Q: What chemical problem does this site pose?
A: It asks one antibody to do two jobs. Part of the surface is greasy and aromatic, built on strands around a tryptophan. Beside it runs a loop rich in prolines and arginines, where bulky hydrophobic surface alternates with positive charge. A binder has to fill the first area snugly and answer the charge in the second. The target is a plastocyanin-like domain-containing protein from a Chloroflexota bacterium.

Target sequence: MSLHDSDPVFPAWIDVGTGATVRWTNYGSAPQILRSGTPERPRPFFTAWIPPDASFSYTFTRTGTFEFFLQAHPEVQGKVTIR

The binder is an antibody Fv, with a heavy chain (HC) and a light chain (LC), each numbered sequentially from its first residue.

Starting design: VH: DVQLQESGPSLVKPSQTLSLTCSVTGDSISSDYWSWIRKFPGNRLEYMGYVFYYDDTFYNPSLKSRISITRDTSKNQYYLDLNSVTTEDTATYYCANSLFDYWGQGTLVTVSA VL: DIVLTQSPATLSVTPGNSVSLSCRASQSIQFQLHWYQQKSHESPRLLIKAASMLDSGIPSRFSGSGSGTDFTLSINSVETEDFGMYFCQQHLIELVTFGGGTKLEIK

Every structure and every binding effect here is predicted in silico; none is measured.

Q: How does the starting design sit on the target?
A: In the model, HC Asp32 forms a salt bridge with target Arg35, and HC Ser98 hydrogen bonds to the same arginine. HC Leu99, LC His34, LC Lys49 and LC Ala50 surround target Trp49. HC Tyr33, Tyr50, Phe52 and Tyr53 cover the loop from Arg41 to Pro44. LC Gln30 and Gln32 reach the strand edge near Ala48 and Phe56. This design is the first running best, and each round changes whichever design holds that place.

Q: Is HC p.Leu99Met an upgrade?
A: No, a predicted downgrade, so the running best stays. Leu99 sits in CDR-H3, against target Trp49. The model finds no placement for Met99 that it can trust. Both side chains are hydrophobic and similar in size, so the contacts don't explain the drop.

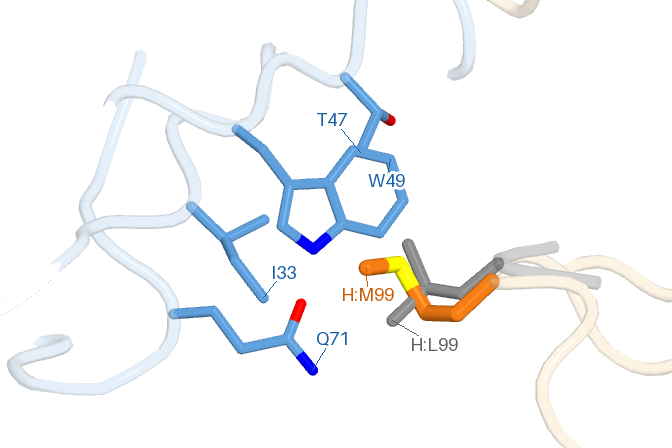
HC p.Leu99Met, with the old side chain in gray, the new one in orange and target residues Ile33, Thr47, Trp49 and Gln71 in blue. The close-ups each come from a single predicted structure, whose polar contacts are dashed; a bond that most other predictions lack is treated as absent in the text.

Q: Is the LC p.Ala50Ile variant a stronger binder?
A: No, it's predicted to be a much weaker one, and the running best is unchanged. Ala50, in CDR-L2, is a small residue lying against target Trp49. With isoleucine there, the modelled contact is no longer dependable. A likely reason is size: the larger side chain may not fit in the space alanine leaves.

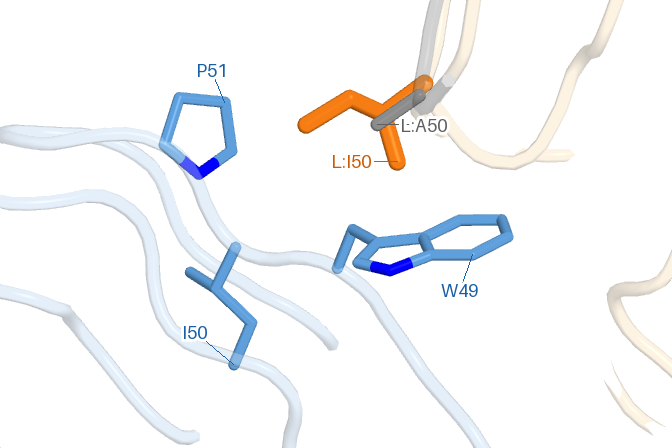
LC p.Ala50Ile beside target residues Trp49, Ile50 and Pro51.

Q: Is HC p.Leu99Glu + LC p.Ala50Thr + LC p.Glu94Lys a gain-of-affinity combination?
A: No, predicted affinity falls a long way, and the running best holds. Leu99 and Ala50 both give up their contacts with target Trp49 without a reliable replacement. Glu94, in CDR-L3, only grazes target Pro44 beforehand, and Lys94 has no trustworthy position either. One inference is that glutamate brings a charge to a spot where leucine makes a hydrophobic contact. The round cannot divide the blame among its three mutations.

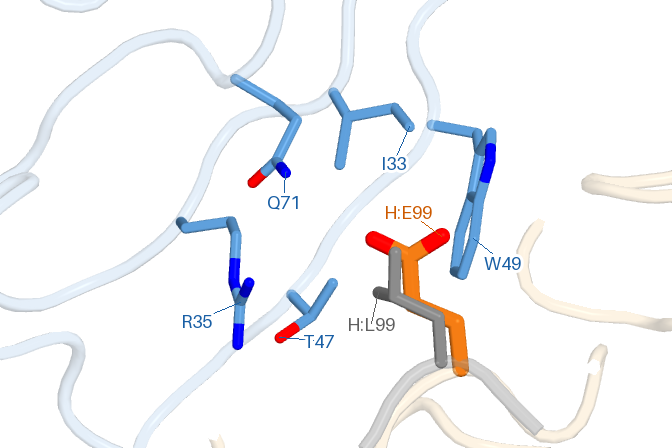
HC p.Leu99Glu, laid onto the earlier design's pose, near target residues Ile33, Arg35, Thr47, Trp49 and Gln71.

Q: Does the binder bind the target better with HC p.Asp56Tyr + HC p.Ser98Leu + HC p.Leu99Ala?
A: No, far worse by prediction; the running best remains. Asp56, in CDR-H2, has no steady contact to lose at this stage. Ser98 hydrogen bonds to target Arg35, and Leu99 packs against target Trp49. None of the three replacements settles into a confident position. Leucine's side chain cannot hydrogen bond, which may be part of the cost at position 98, though the mutations are not tested separately.

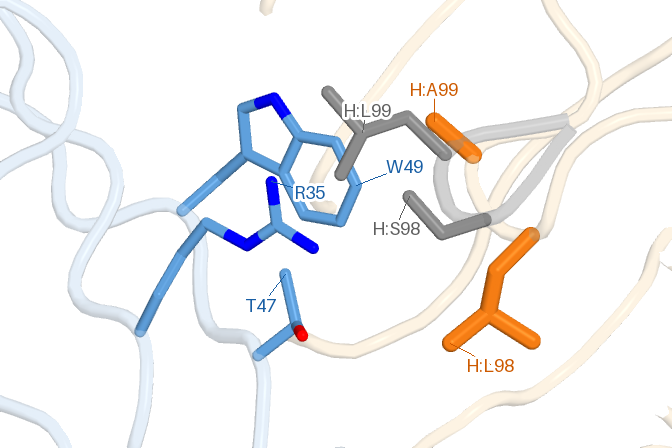
HC p.Leu99Ala and HC p.Ser98Leu, laid onto the earlier design's pose, near target residues Arg35, Thr47 and Trp49.

Q: Does HC p.Trp34Ser + HC p.Tyr53Val + LC p.His91Gln favour binding or disfavour it?
A: Neither, it seems: predicted binding is about the same, and the running best is kept. HC position 34 has no steady target contact before or after. Tyr53 packs on target Arg41, whereas Val53 only brushes it. In CDR-L3, His91 just reaches target Thr47, while Gln91 lies against target Trp49. The loss on one chain may offset the gain on the other.

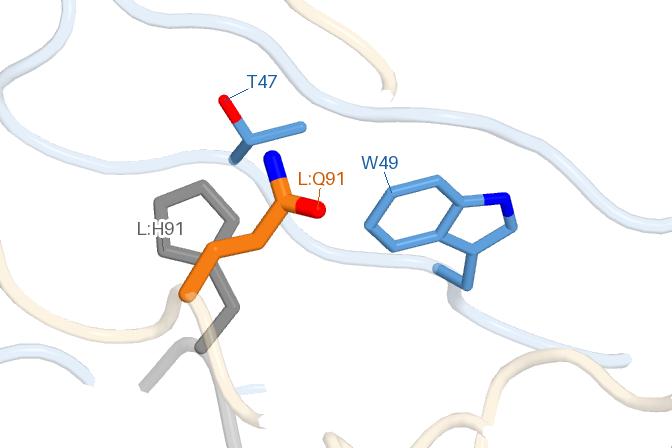
LC p.His91Gln beside target residues Thr47 and Trp49.

Q: Is LC p.Gln30Asn + LC p.Gln32Leu + LC p.His34Trp an upgrade?
A: No, a large predicted downgrade, and the running best stands. All three positions are in CDR-L1. Gln30 contacts target Phe56 and hydrogen bonds to the backbone of Ser57. Gln32 contacts Ala48 and hydrogen bonds to the backbone of Trp49, which His34 also touches. No replacement has a confident placement. Leu32 cannot supply a side-chain hydrogen bond, a plausible contributor among three untangled changes.

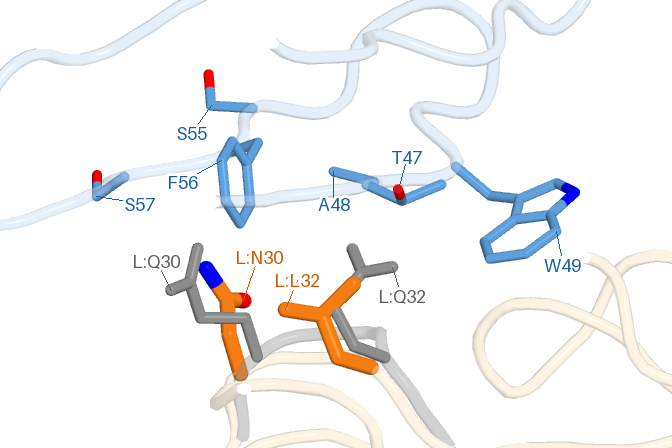
LC p.Gln32Leu and LC p.Gln30Asn, laid onto the earlier design's pose, near target residues Thr47, Ala48, Trp49, Ser55, Phe56 and Ser57.

Q: Is the LC p.Gln32Asn variant a stronger binder?
A: No, it's predicted to bind about as well, so the running best doesn't change. Asn32 keeps both of glutamine's interactions: contact with target Ala48 and a hydrogen bond to the backbone of Trp49. The shared amide group probably explains why the swap is tolerated. A few contacts appear elsewhere, including HC Phe52 on target Arg41 and LC Phe31 on Pro51, without a clear predicted benefit.

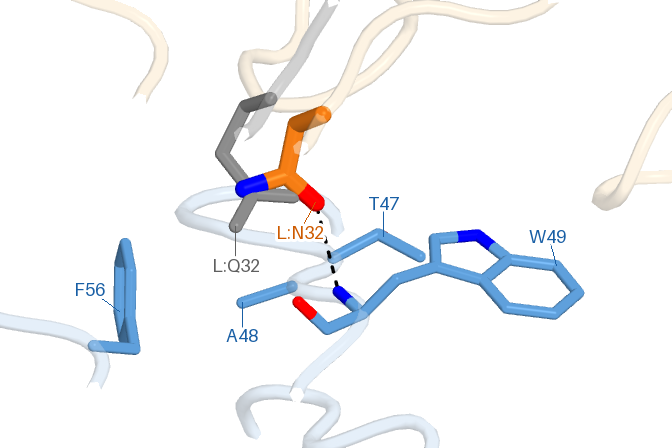
LC p.Gln32Asn beside target residues Thr47, Ala48, Trp49 and Phe56.

Q: Is HC p.Tyr50His + HC p.Tyr53Lys + HC p.Tyr54Phe a gain-of-affinity combination?
A: No, it reduces predicted affinity, and the running best stays put. These CDR-H2 residues face the target's loop: Tyr50 on Pro44, Tyr53 on Arg41, and Tyr54 just touching Arg41. The model places none of the new side chains with confidence. Lys53 sets a positive charge near an arginine, so repulsion may contribute, but the three changes arrive together.

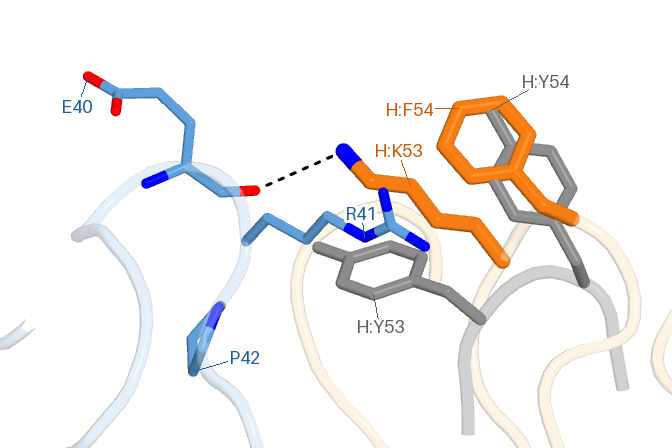
HC p.Tyr53Lys and HC p.Tyr54Phe near target residues Glu40, Arg41 and Pro42.

Q: Does the binder bind the target better with HC p.Phe52Asp?
A: Yes, better by prediction, and this design becomes the running best. In CDR-H2, Phe52 packs across target Pro42, Arg43 and Pro44. Asp52 gives up that broad contact for a salt bridge with Arg43. HC Asp56 now forms a salt bridge with Arg43 too, and HC Tyr54 packs on it. The inference is that negative charge suits this arginine better than a greasy ring does.

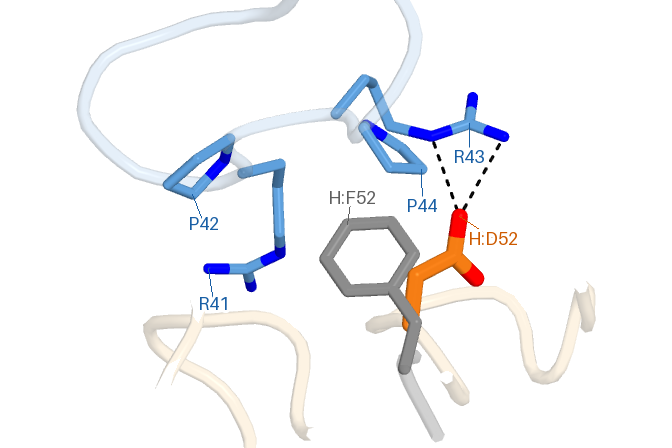
HC p.Phe52Asp beside target residues Arg41, Pro42, Arg43 and Pro44.

Q: Does HC p.Tyr53Val + HC p.Tyr54Lys + LC p.His91Gln favour binding or disfavour it?
A: It favours it, by a large predicted margin, and the triple mutant is the new running best. Val53 keeps packing on target Arg41 but loses tyrosine's hydrogen bond to it. Lys54 moves from Arg43 to Arg41, and Gln91 gains contact with Trp49. Elsewhere, HC Asp32 and Tyr33 reach Pro42, and HC Tyr50 hydrogen bonds to Arg43. LC Phe31 and Met53 each lose a contact. The wider set of loop contacts may account for the gain, but no single mutation can claim it. Why a lysine is accepted beside Arg41 is not clear from the contacts.

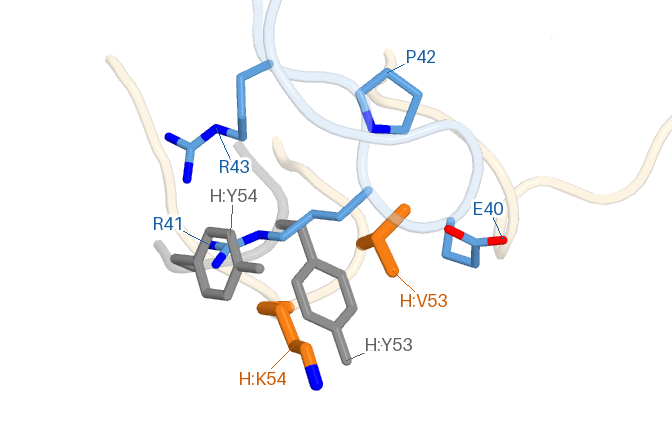
HC p.Tyr53Val and HC p.Tyr54Lys near target residues Glu40, Arg41, Pro42 and Arg43.

Q: Is HC p.Ser31Lys + HC p.Val53Thr + LC p.Gln91Arg an upgrade?
A: No, a steep predicted downgrade; the running best is retained. Lys31 skims target Pro39 and Pro42, just as Ser31 does. Thr53 makes only light contact where Val53 packs on Arg41, while Arg91 still lies on Trp49. HC Asp32, Tyr33 and Tyr50 each lose a loop contact. Two added positive charges may sit poorly against an arginine-rich surface, though the round doesn't isolate them.

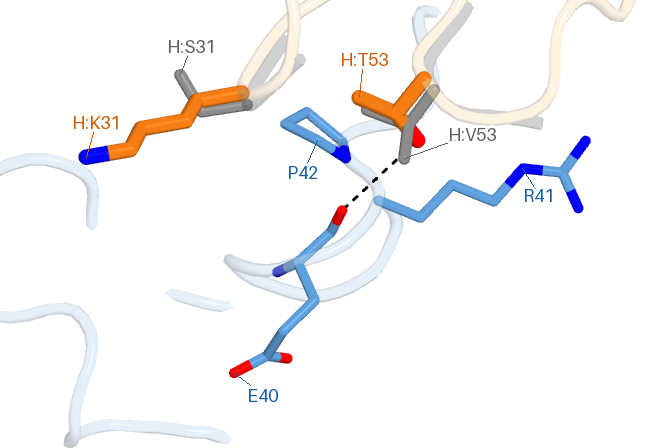
HC p.Val53Thr and HC p.Ser31Lys near target residues Glu40, Arg41 and Pro42.

Q: Is the HC p.Asp52Asn + LC p.Phe31Leu + LC p.Ala50Tyr variant a stronger binder?
A: No, it's a far weaker binder in the prediction, and the running best continues. Asp52 now bridges both target Arg41 and Arg43. Ala50 packs on Trp49, while Phe31 has no steady contact. None of the replacements has a dependable pose. Asparagine carries no charge and cannot form those salt bridges, a probable part of the loss, alongside two other changes.

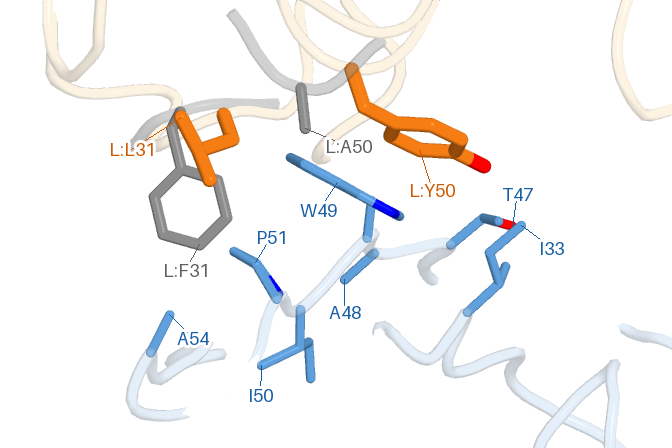
LC p.Ala50Tyr and LC p.Phe31Leu near target residues Ile33, Thr47, Ala48, Trp49, Ile50, Pro51 and Ala54.

Q: Is HC p.Tyr33Arg a gain-of-affinity substitution?
A: No, it reduces predicted affinity, leaving the running best in place. Tyr33, in CDR-H1, packs across target Pro42, Arg43 and Pro44. Arg33 keeps Pro44 and gains a hydrogen bond to the backbone of Arg43, but its positive charge lies close to Arg35. That like-charge pairing is a reasonable explanation. HC Tyr50 also loses its hydrogen bond to Arg43.

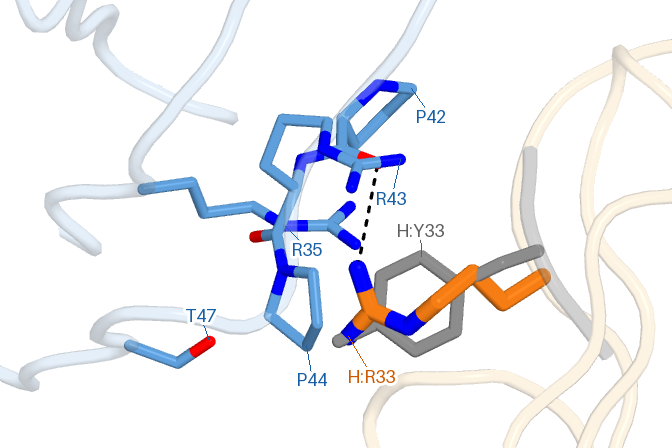
HC p.Tyr33Arg beside target residues Arg35, Pro42, Arg43, Pro44 and Thr47.

Q: Does the binder bind the target better with HC p.Val53Tyr + LC p.Met53Val + LC p.Glu94Leu?
A: No, much worse by prediction, and the running best is not replaced. Tyr53 stays on target Arg41 and adds a hydrogen bond to Arg43. LC Val53 swaps methionine's contact with Pro31 for one with Pro51. Leu94 loses Glu94's backbone-to-backbone hydrogen bond with Pro44 and its packing on Phe45. HC Tyr33 and Tyr50 also lose loop contacts. These losses may outweigh the new hydrogen bond, but the three mutations remain entangled.

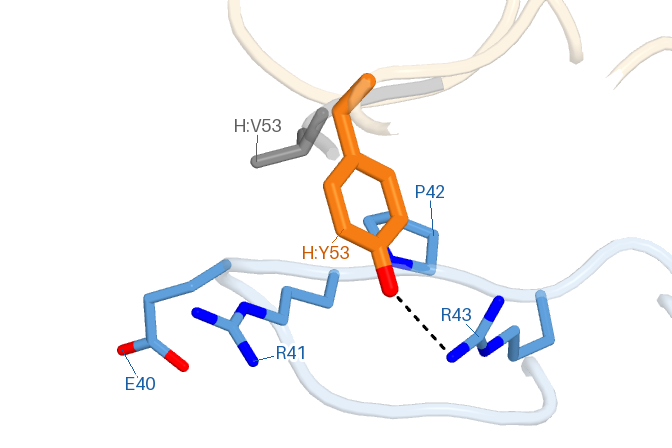
HC p.Val53Tyr near target residues Glu40, Arg41, Pro42 and Arg43.

Q: Does HC p.Asp32Ala favour binding or disfavour it?
A: It disfavours it strongly, according to the prediction, and the running best survives. Asp32, in CDR-H1, forms a salt bridge with target Arg35 and packs on Pro42. Ala32 barely meets Pro42 and has no charge to offer Arg35. HC Ser98 loses its hydrogen bond to Arg35 as well. As a lone mutation, this points to the missing negative charge as the likely cause.

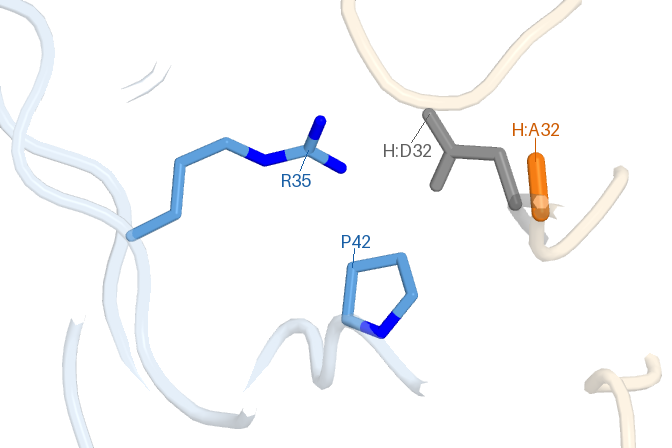
HC p.Asp32Ala beside target residues Arg35 and Pro42.

Q: Is HC p.Lys54Gln + LC p.His34Tyr + LC p.Gln91Asp an upgrade?
A: No, a severe predicted downgrade, so the running best carries on. Lys54 packs on target Arg41, but Gln54 merely grazes Arg43. His34 and Gln91 both lie on Trp49, while Tyr34 and Asp91 only skim Thr47. HC Asp52 also loses its salt bridge with Arg41. LC Gln32 and Met53 pick up new contacts, which evidently don't compensate in the model. Weaker cover over the tryptophan may matter, but the cause is shared among three changes.

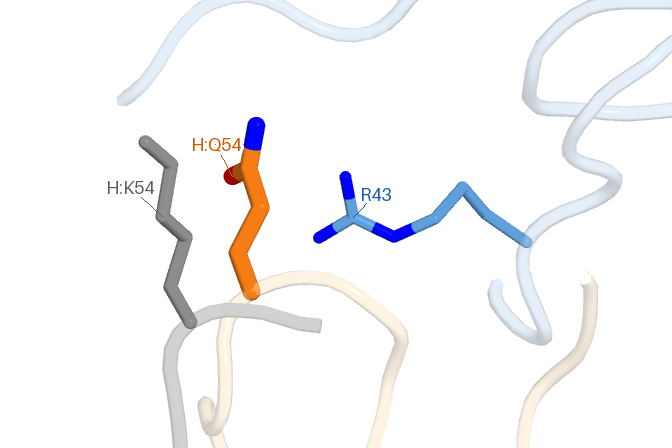
HC p.Lys54Gln near target residue Arg43, with the old binder laid onto the new pose.

Q: Is the HC p.Leu99Tyr variant a stronger binder?
A: No, it's predicted to be far weaker, and the running best is unchanged. Leu99 now packs on target Ile33, Arg35, Trp49 and Gln71. Tyr99 keeps all but Ile33. The heavy chain also loses Asp32 on Pro42, Tyr33 on Arg43, and Tyr50's hydrogen bond to Arg43. Tyrosine's extra bulk may disturb the neighbouring fit.

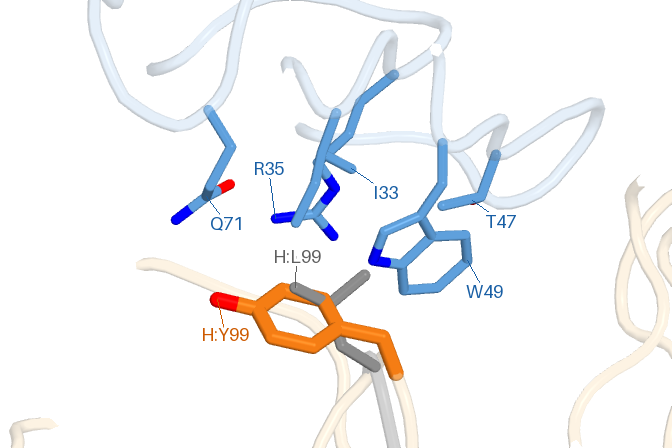
HC p.Leu99Tyr beside target residues Ile33, Arg35, Thr47, Trp49 and Gln71.

Q: Which design is the overall best?
A: The one carrying HC p.Phe52Asp + HC p.Tyr53Val + HC p.Tyr54Lys + LC p.His91Gln. It is predicted to bind far better than the starting design.

Final design: VH: DVQLQESGPSLVKPSQTLSLTCSVTGDSISSDYWSWIRKFPGNRLEYMGYVDVKDDTFYNPSLKSRISITRDTSKNQYYLDLNSVTTEDTATYYCANSLFDYWGQGTLVTVSA VL: DIVLTQSPATLSVTPGNSVSLSCRASQSIQFQLHWYQQKSHESPRLLIKAASMLDSGIPSRFSGSGSGTDFTLSINSVETEDFGMYFCQQQLIELVTFGGGTKLEIK

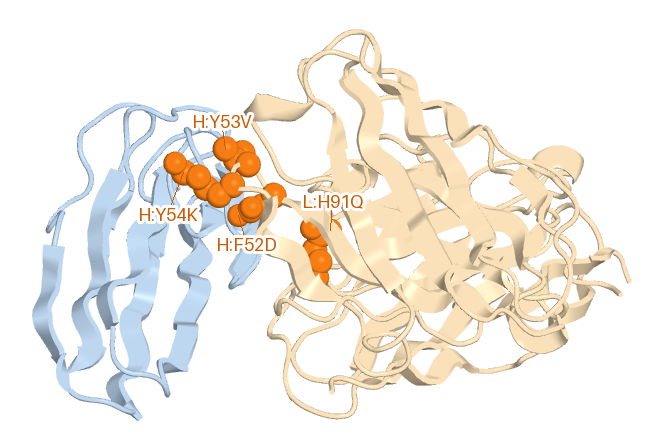
The whole final complex, with the target in pale blue, the binder in pale orange and the side chains that differ from the start as orange spheres.

Q: What does this target want from a binder?
A: The predictions favor negative charge opposite its arginines. HC Asp32 answers Arg35, and losing it alone is very costly. HC Asp52 answers Arg41 and Arg43, with HC Asp56 alongside; gaining Asp52 alone helps.

Around Trp49, they favor a close fit. HC position 99 wants leucine: methionine and tyrosine each do worse alone, and glutamate and alanine appear only in losing combinations. LC position 50 wants a small alanine: isoleucine fails alone, and threonine and tyrosine sit in losing sets. LC His34 is best kept, though its replacements are tested only in company. LC position 32 wants an amide, since asparagine matches glutamine, while leucine appears only in a losing set.

On the proline-arginine loop, HC Tyr33 is preferred to arginine. HC Val53, HC Lys54 and LC Gln91 work as a group on top of Asp52, and their separate shares are unknown. Avoid placing positive charge near Arg35, and be wary of it elsewhere on this surface, remembering that Lys54 belongs to the best design. Avoid, too, trading away the charged or close-fitting contacts for a new hydrogen bond: in these predictions, a gained contact alone doesn't guarantee a better binder.